# Minibinder design against a DUF2487 family protein

The target is a DUF2487 family protein from Bacillota.

Target sequence: MKWKKADVAQYLEAKEYIDTILIPLIPYQMTGDTELEKNAFQNELTSVLANELEKELTGRIMLTPTYNYVKAADREEEVNRIHSWIEEIQQQPFPHIFLLTLDSSWKKHEQALDGTLLWLPGMKSGDLHSAEMHRFIRDQVEQVSELIRSYW

Starting binder: MSKKKRKFLFDLLFDYIFEAREEEEKNEEKKGKDDEDEEEEIAIKILEKLLNEFPDIPIKLLARFIEYLAIIYGVSPEKLEKAADKILKKLRQ

Predicted structure:
């Protein structure tokens, strides 16, 4: 389920069953040509993982819009900004809130986050259409889904 | 909770990857030029840590970990397989 009118209408009829939020954390970075390419690839991978997780957990999970932040910004300030998102989400009955990221800088702030951090190691590049990458993505989706289900 | 983790077999691998990247960040100012040899060394070091902690790892799970490391670090799976064989032989002597 995603943040769209038809999906929200369905949520309103099934609040008892749709109790889990997934927020992708996606950095914005424009410095360094090599880092620009690496960041773009990691953002695409994060989005693919988030969409595949939503499909795998259809019927209980809502995928929010991405939380976008400046890569160089102070992480403590970004933790406070994410808390504002989580406070707004909690106007609805969502006992399970997950934050999906490939950015290791969030790992150091895991204890301060109000949601459960799902950190996966990123990679500098790859071909999202290769069979190797598809197997990697499927394996990650299966494992993260199993972890999310363990909270249910 | 205090018991051995039963929720995520990849947790140990992820912890080693995270630790390796923390060490890389401490030294990255001088390491920006040729990362391929360094990435391979890091991947083999992670594999060595894993096999020291889990020397009886099922072959199928080891193969999945090697494929994961190969993708993450951009290293040949064949090279990591040979490294794993060397490490295991050393541990069993």
């Amino acid at each position: 389920m995603k943040w769209k009118k038809a999906d929200v209408a369905q949520y309103l009829e099934a609040k008892e069953y749709i109790d889990t939020i997934l927020i992708p954390l996606i950095p914005y970075q424009m410095t360094g040509d090599t880092e620009l390419e690496k960041n773009a690839f990691q953002n695409e991978l994060t989005s693919v993982l988030a969409n595949e997780l939503e499909k795998e957990l259809t019927g209980r999970i809502m995928l929010t819009p991405t939380y976008n932040y400046v890569k160089a910004a102070d992480r403590e300030e970004e933790v406070n900004r994410i808390h504002s998102w989580i406070e707004e989400i909690q106007q609805q009955p969502f006992p399970h809130i997950f934050l999906l990221t490939l950015d290791s800088s969030w790992k150091k702030h895991e204890q301060a986050l109000d949601g459960t951090l799902l950190w996966l190691p990123g990679m500098k590049s790859g071909d999202l259409h290769s069979a190797e990458m598809h197997r990697f993505i499927r394996d990650q989706v299966e494992q993260v889904s199993e972890l999310i289900r363990s909270y249910w | 909770m205090s018991k051995k983790k039963r929720k995520f077999l990849f947790d140990l691998l992820f912890d080693y990857i995270f630790e390796a990247r923390e060490e890389e960040e401490k030294n990255e100012e001088k390491k920006g030029k040729d990362d391929e040899d360094e990435e391979e060394e890091i991947a083999i070091k992670i594999l060595e840590k894993l096999l020291n902690e889990f020397p009886d790892i099922p072959i199928k799970l080891l193969a999945r970990f090697i494929e994961y490391l190969a993708i993450i670090y951009g290293v040949s799976p064949e090279k990591l397989e040979k490294a794993a064989d060397k490490i295991l032989k050393k541990l069993r002597q």

All structures and effects on binding described here are computed predictions, not laboratory measurements.

## Round 1

Phe8Leu + Glu22Tyr + Glu67Asn is predicted to diminish binding, so the starting design remains the current lead. There, binder Phe8 on helix 1 rests against target Gln143, while binder Glu22 (helix 1) and Glu67 (helix 3) form salt bridges with target Lys108 and Arg135, respectively. The variant cannot be placed reliably on the target, so its contacts are unknown. Removing the acids may cost useful charge pairing, but the edits cannot be judged separately.

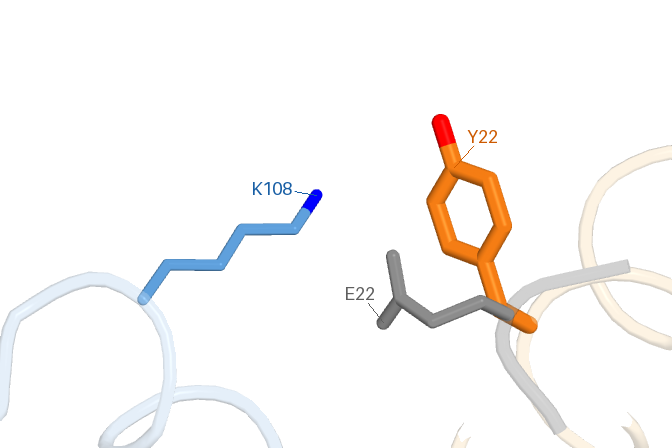
Binder Glu22Tyr beside target Lys108, with the old side chain in gray, the new one in orange and the target in blue. Here and below, any dashes link polar atoms that lie close in one sampled model; the text counts only contacts that most of the models share.

## Round 2

With Phe8Asn + Ile17Trp + Glu25Tyr + Glu39Tyr, the modelled interaction gets much weaker, and the edits are dropped. In the current lead, binder Ile17 on helix 1 lies against target Pro121, binder Glu25 pairs with target Lys108, and binder Glu39 on helix 2 grazes target Lys124. No dependable binding mode emerges. Tryptophan may crowd the proline, the tyrosines carry no charge to offer the lysines, and asparagine lacks the ring that met target Gln143.

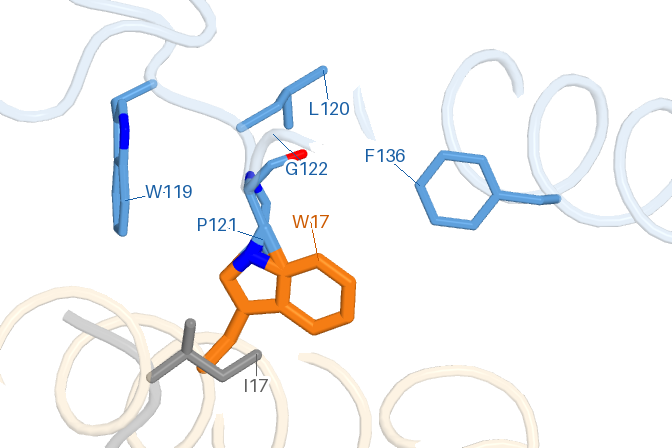
Binder Ile17Trp with target Trp119, Leu120, Pro121, Gly122 and Phe136.

## Round 3

Phe8Leu + Phe10Val + Ile17Val + Ile72Thr comes out far behind in the prediction and is discarded. Binder Phe8 and Phe10 originally meet target Gln143. Binder Ile17 and Ile72 (helix 3) converge on target Pro121, with Ile72 also reaching target Phe136. The variant's position on the target is uncertain. Every edit shrinks a nonpolar side chain, and threonine adds a hydroxyl, so a cumulative loss of hydrophobic packing is plausible.

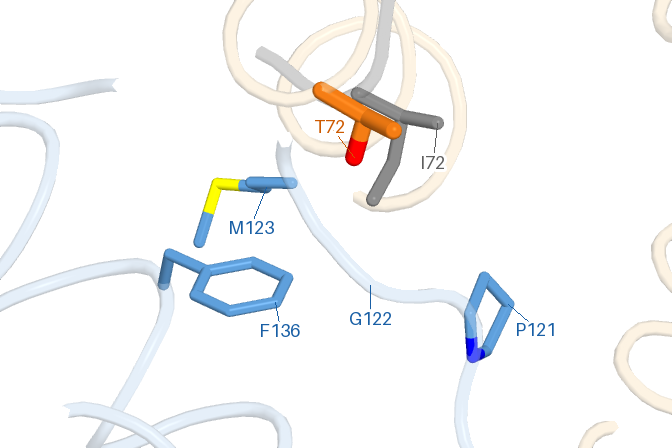
Binder Ile72Thr with target Pro121, Gly122, Met123 and Phe136.

## Round 4

Phe8Asp + Phe10Leu + Phe14Leu leaves predicted binding about the same, and the current lead stays. Of these helix 1 residues, Asp8 makes no lasting target contact, Leu10 still meets target Gln143, and Leu14 keeps target Pro121 while letting go of Leu120. None of these phenylalanine rings appears essential, although opposing effects could cancel.

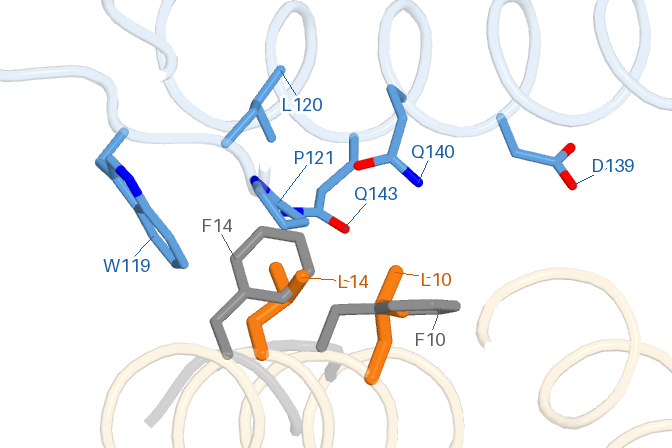
Binder Phe14Leu + Phe10Leu among target residues including Leu120, Pro121 and Gln143.

## Round 5

Phe8Leu + Phe10Tyr + Glu22Asp + Arg64Gln underperforms by a wide margin in silico and is not kept. In the current lead, binder Arg64 on helix 3 forms a salt bridge with target Asp139, which neutral glutamine cannot do. Aspartate at binder position 22 has less reach toward target Lys108, and the other edits reshape the surface facing target Gln143. Weaker charge pairing is a possible cause, but there is no trustworthy model of the variant complex to confirm it.

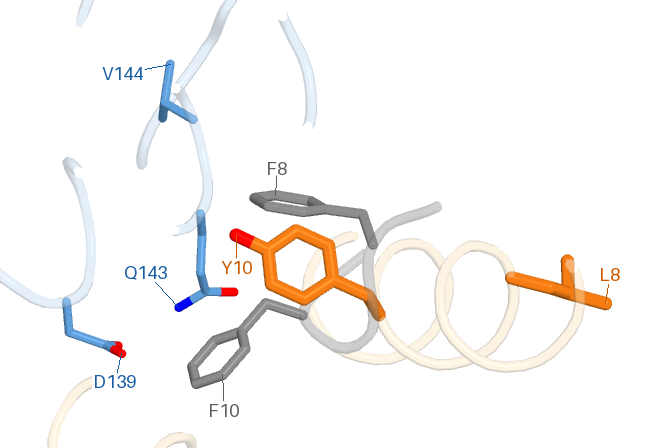
Binder Phe10Tyr + Phe8Leu, laid onto the earlier design's pose, with target Asp139, Gln143 and Val144.

## Round 6

Ile71Asn alone makes the modelled interaction weaker, so isoleucine stays. From helix 3, binder Ile71 nestles against target Met123, Glu132 and Phe136, whereas the variant has no well-defined placement. Methionine and phenylalanine present a greasy surface, which probably offers a polar amide little in return for shedding its water.

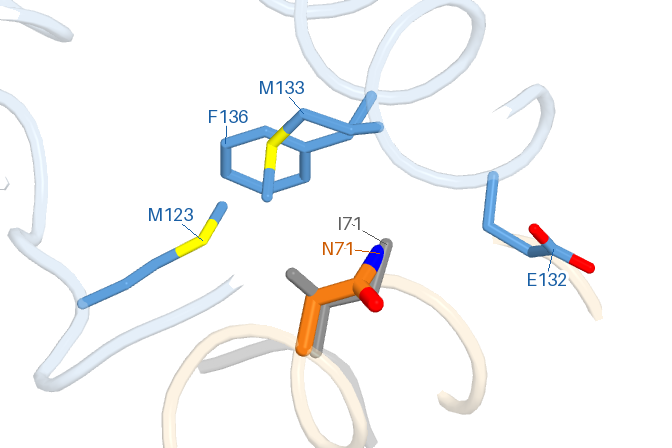
Binder Ile71Asn with target Met123, Glu132, Met133 and Phe136.

## Round 7

Lys7Val + Phe14Leu + Arg21Lys + Ile72Val is predicted to boost binding greatly and becomes the current lead. On helix 1, binder Lys7 only brushed target Leu147, while Val7 sits against both Glu146 and Leu147. Binder Lys21 trades the arginine's hydrogen bond to the backbone of target Gly122 for packing against Trp119 and Pro121. Binder Leu14 and Val72 keep their predecessors' partners.

Elsewhere, binder Asp15 gains a salt bridge with target Lys107 and binder Ile17 reaches target Trp119, while the bridge from binder Glu67 to target Arg135 disappears. Broader nonpolar contact may explain the gain, but no single edit can take the credit.

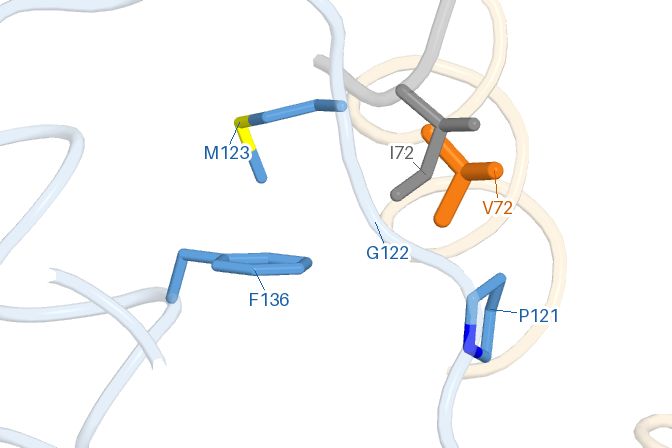
Binder Ile72Val with target Pro121, Gly122, Met123 and Phe136.

## Round 8

Phe18Met comes out behind the current lead in the prediction and is dropped. On helix 1, binder Met18 touches the same target residues as the phenylalanine: Ser104, Lys107 and Trp119. However, binder Glu22 and Glu39 lose their salt bridges to target Lys108 and Lys124, and binder Tyr68 loses its hydrogen bond to target Gln140. A rigid, flat ring may seat the binder more firmly than a flexible chain, with effects across the interface.

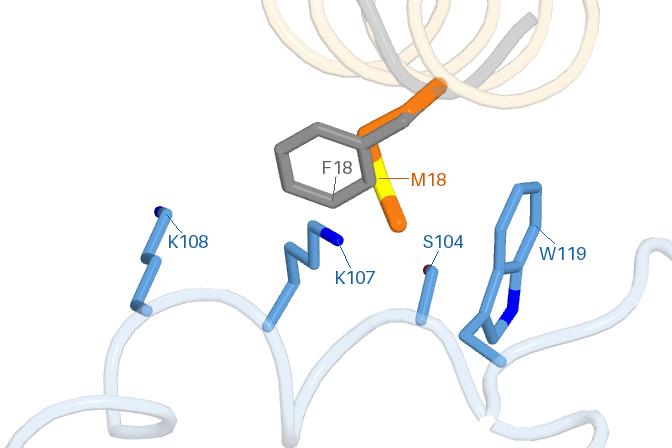
Binder Phe18Met with target Ser104, Lys107, Lys108 and Trp119.

## Round 9

Phe18Thr + Glu22Asp + Glu25Pro + Asp35Glu is predicted to diminish binding sharply, leaving the current lead in place. The variant finds no convincing fit, so explanations are tentative. Threonine removes the ring that lay against target Trp119, and aspartate shortens the acid paired with target Lys108. Binder Glu25 only skimmed the target, but proline there may distort helix 1. Binder Asp35, in a loop, had no regular target partner.

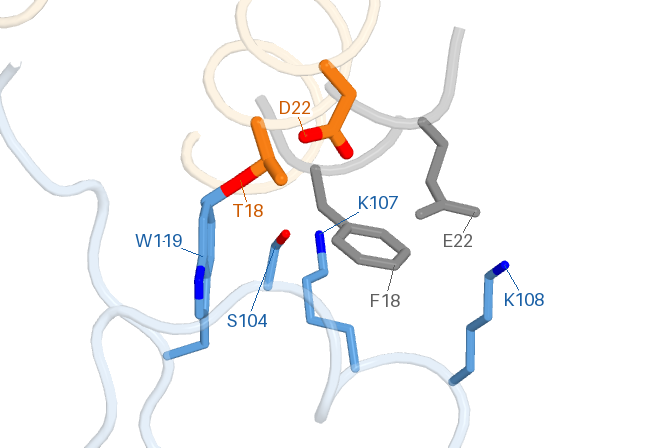
Binder Phe18Thr + Glu22Asp with target Ser104, Lys107, Lys108 and Trp119.

## Round 10

Lys3Ala + Phe18Tyr + Ile71Val outperforms the current lead in silico and replaces it. Binder Tyr18 keeps an aromatic ring against target Ser104, Lys107 and Trp119, and binder Val71 remains on target Met123 and Phe136. Binder position 3 has no persistent target contact before or after. The interface chemistry is preserved, and the contacts do not explain the gain.

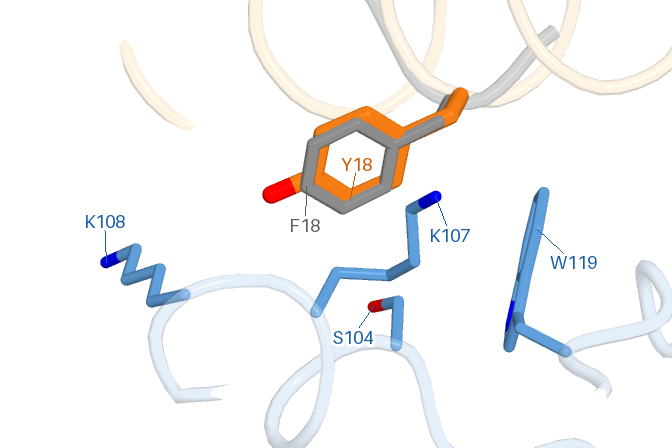
Binder Phe18Tyr with target Ser104, Lys107, Lys108 and Trp119.

## Round 11

The modelled interaction gets weaker with Val7His + Arg64His + Tyr68Val + Val71Trp, and the set is rejected. Binder His7 loses the valine's contact with target Ser150. Binder His64 touches target Asp139 and hydrogen bonds to Gln140, but gives up the arginine's salt bridges to Asp139 and Glu142. Binder Val68 retains only target Phe136, losing Pro121 and Gln140, while binder Trp71 spreads onto target Glu132 and Met133.

Binder Glu67 also ends up near the like-charged target Asp139. Poorer electrostatics along this acidic stretch may outweigh the tryptophan's added coverage.

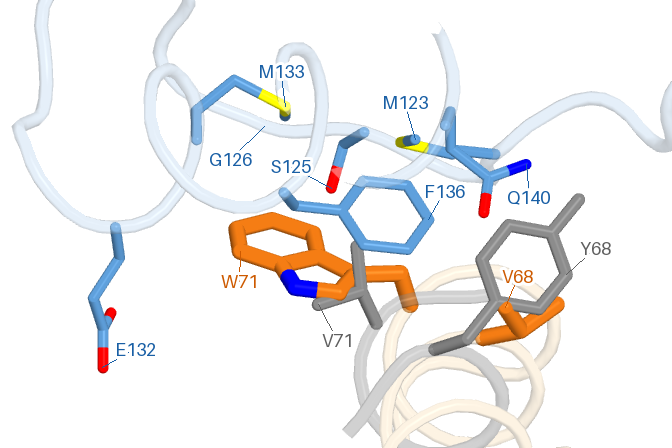
Binder Val71Trp + Tyr68Val among target residues including Met123, Glu132, Met133, Phe136 and Gln140.

## Round 12

Arg6Ala underperforms in silico, so arginine is retained. Binder Arg6, early in helix 1, forms a salt bridge with target Glu146, whereas alanine merely grazes target Gln143. Binder Ile17 also slips off target Trp119. This isolated edit suggests that a long, positive side chain is useful opposite the glutamate.

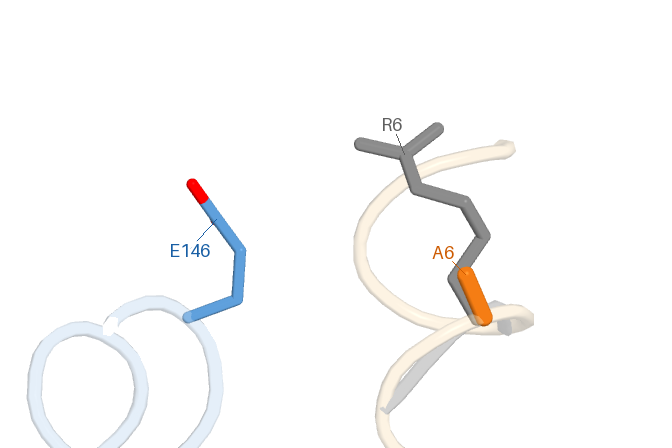
Binder Arg6Ala beside target Glu146.

## Round 13

Glu39Asn + Glu67Ala + Val72Gln falls far behind in the prediction and is set aside. In the current lead, binder Glu39 pairs with target Lys124, and binder Glu67 once again pairs with target Arg135. Neither replacement keeps a stable target contact. Binder Gln72 stays on target Pro121 and hydrogen bonds to the backbone of Gly122, but leaves Phe136. The new bond apparently cannot repay the lost charge pairs and nonpolar packing.

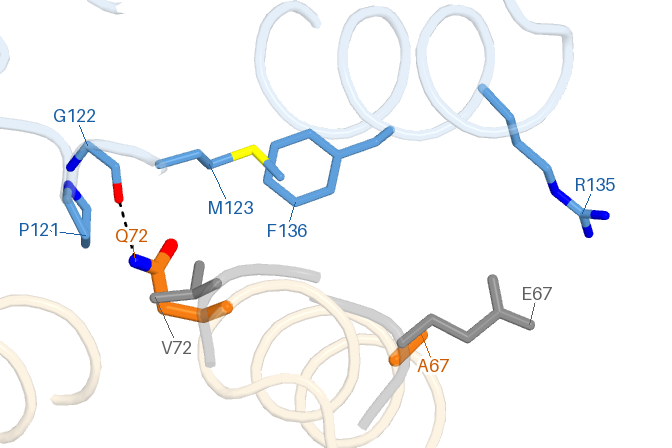
Binder Val72Gln + Glu67Ala with target Pro121, Gly122, Met123, Arg135 and Phe136.

## Round 14

Val7Lys + Phe10Leu + Glu39Asn + Val71Leu is predicted to diminish binding substantially, and the current lead stands. Binder Lys7 makes only glancing contact where valine lay against target Glu146, Leu147 and Ser150. Binder Leu10 and Leu14 lose target Leu120, binder Ile17 loses target Trp119, and the salt bridges from binder positions 6 and 39 vanish. Binder Leu71 keeps the valine's partners, and binder Tyr68 gains a hydrogen bond to target Asp139. The pattern suggests a loosened helix 1, though it singles out no edit.

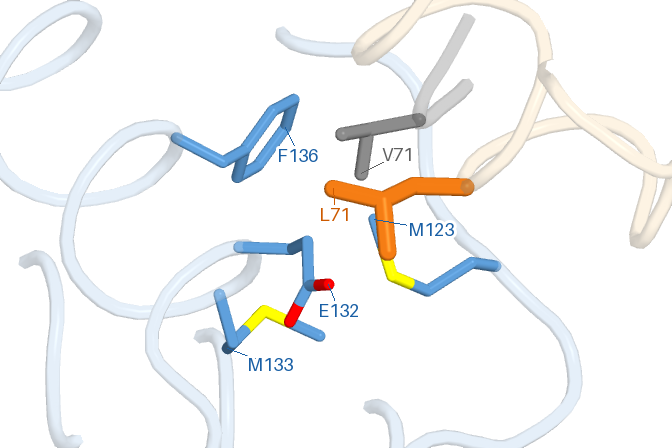
Binder Val71Leu with target Met123, Glu132, Met133 and Phe136.

## Round 15

With Tyr68Ser, the modelled interaction gets stronger, giving a new current lead. Binder Tyr68 on helix 3 leaned on target Pro121, Phe136 and Gln140 and hydrogen bonded to Gln140. Serine surrenders that packing, keeps the hydrogen bond and adds another to target Asp139, while binder Val71 now reaches target Glu132. A small polar residue may let helix 3 settle more comfortably against the target. The valine tried here in round 11 is also small, but has no hydroxyl for these bonds.

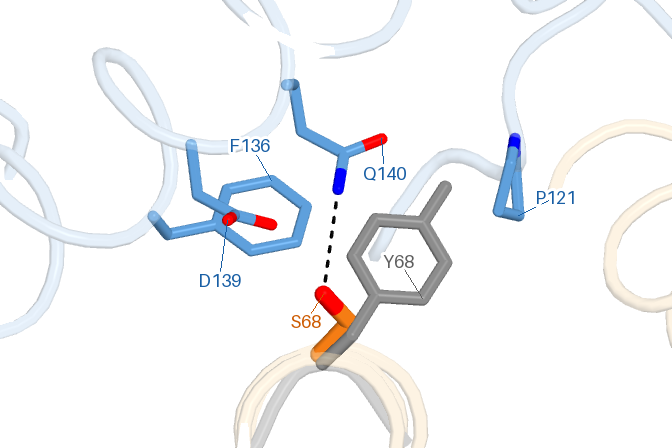
Binder Tyr68Ser with target Pro121, Phe136, Asp139 and Gln140.

## Round 16

Asp11Lys + Asp34Pro + Glu53Val + Tyr73Phe comes out ahead in the prediction and is carried forward. Binder Asp11 on helix 1 hardly reached target Leu147, whereas lysine lies against it, probably through its longer hydrocarbon stem. Binder positions 34 (loop), 53 (helix 2) and 73 (helix 3) have no consistent target contact, so any effect is presumably indirect.

Binder Arg6 and Arg64 add packing against target Glu146 and Asp139, respectively. In exchange, binder Ile17 and Lys21 leave target Trp119, and binder Ser68 loses its bond to target Asp139. Which edit drives the gain is unresolved.

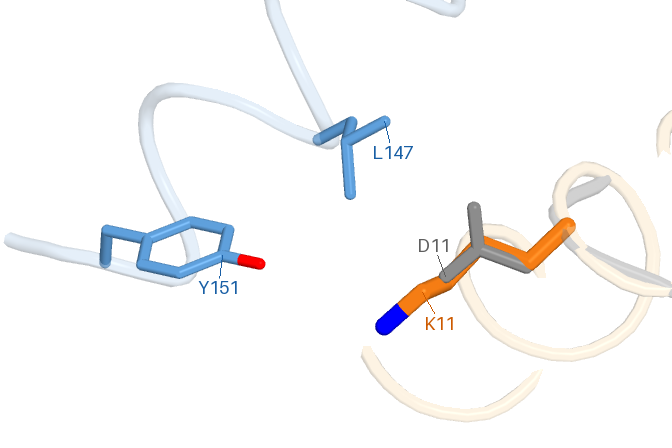
Binder Asp11Lys with target Leu147 and Tyr151.

## Final design

The round 16 design is the best overall and comes out far ahead of the start in the prediction, with a confidently modelled interface.

Final binder: MSAKKRVFLFKLLLDYIYEAKEEEEKNEEKKGKPDEDEEEEIAIKILEKLLNVFPDIPIKLLARFIESLAVVFGVSPEKLEKAADKILKKLRQ

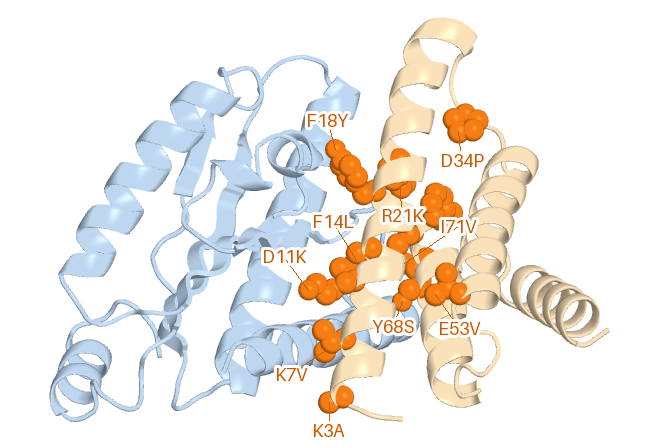
The whole final complex, with the target in pale blue, the binder in pale orange and side chains that differ from the start as orange spheres.

## What this target wants from a binder

The predictions favor a nonpolar center built from modest side chains. Binder Leu14, Ile17, Val71 and Val72 together cover target Leu120, Pro121, Met123 and Phe136. Binder position 18 does best with an aromatic ring against target Ser104, Lys107 and Trp119. Binder Val7, Phe10 and Lys11 extend the packing along the target helix from Gln143 to Leu147, although these positions are only ever edited in combinations.

Around that center, the predictions favor complementary polar groups: binder Arg6 opposite target Glu146, binder Arg64 opposite target Asp139 and Glu142, and a small hydrogen-bonding residue at binder position 68 facing target Gln140. Binder Glu22 and Glu28 pair with target Lys108 and Lys124. Single edits give the clearest evidence for binder positions 6, 18, 68 and 71.

The predictions argue against polar side chains at binder position 71, losing the ring at 18 and removing the arginine at 6. Combined edits suggest also avoiding polar residues at 72, lysine at 7, proline within helix 1 and the removal of several salt bridges at once.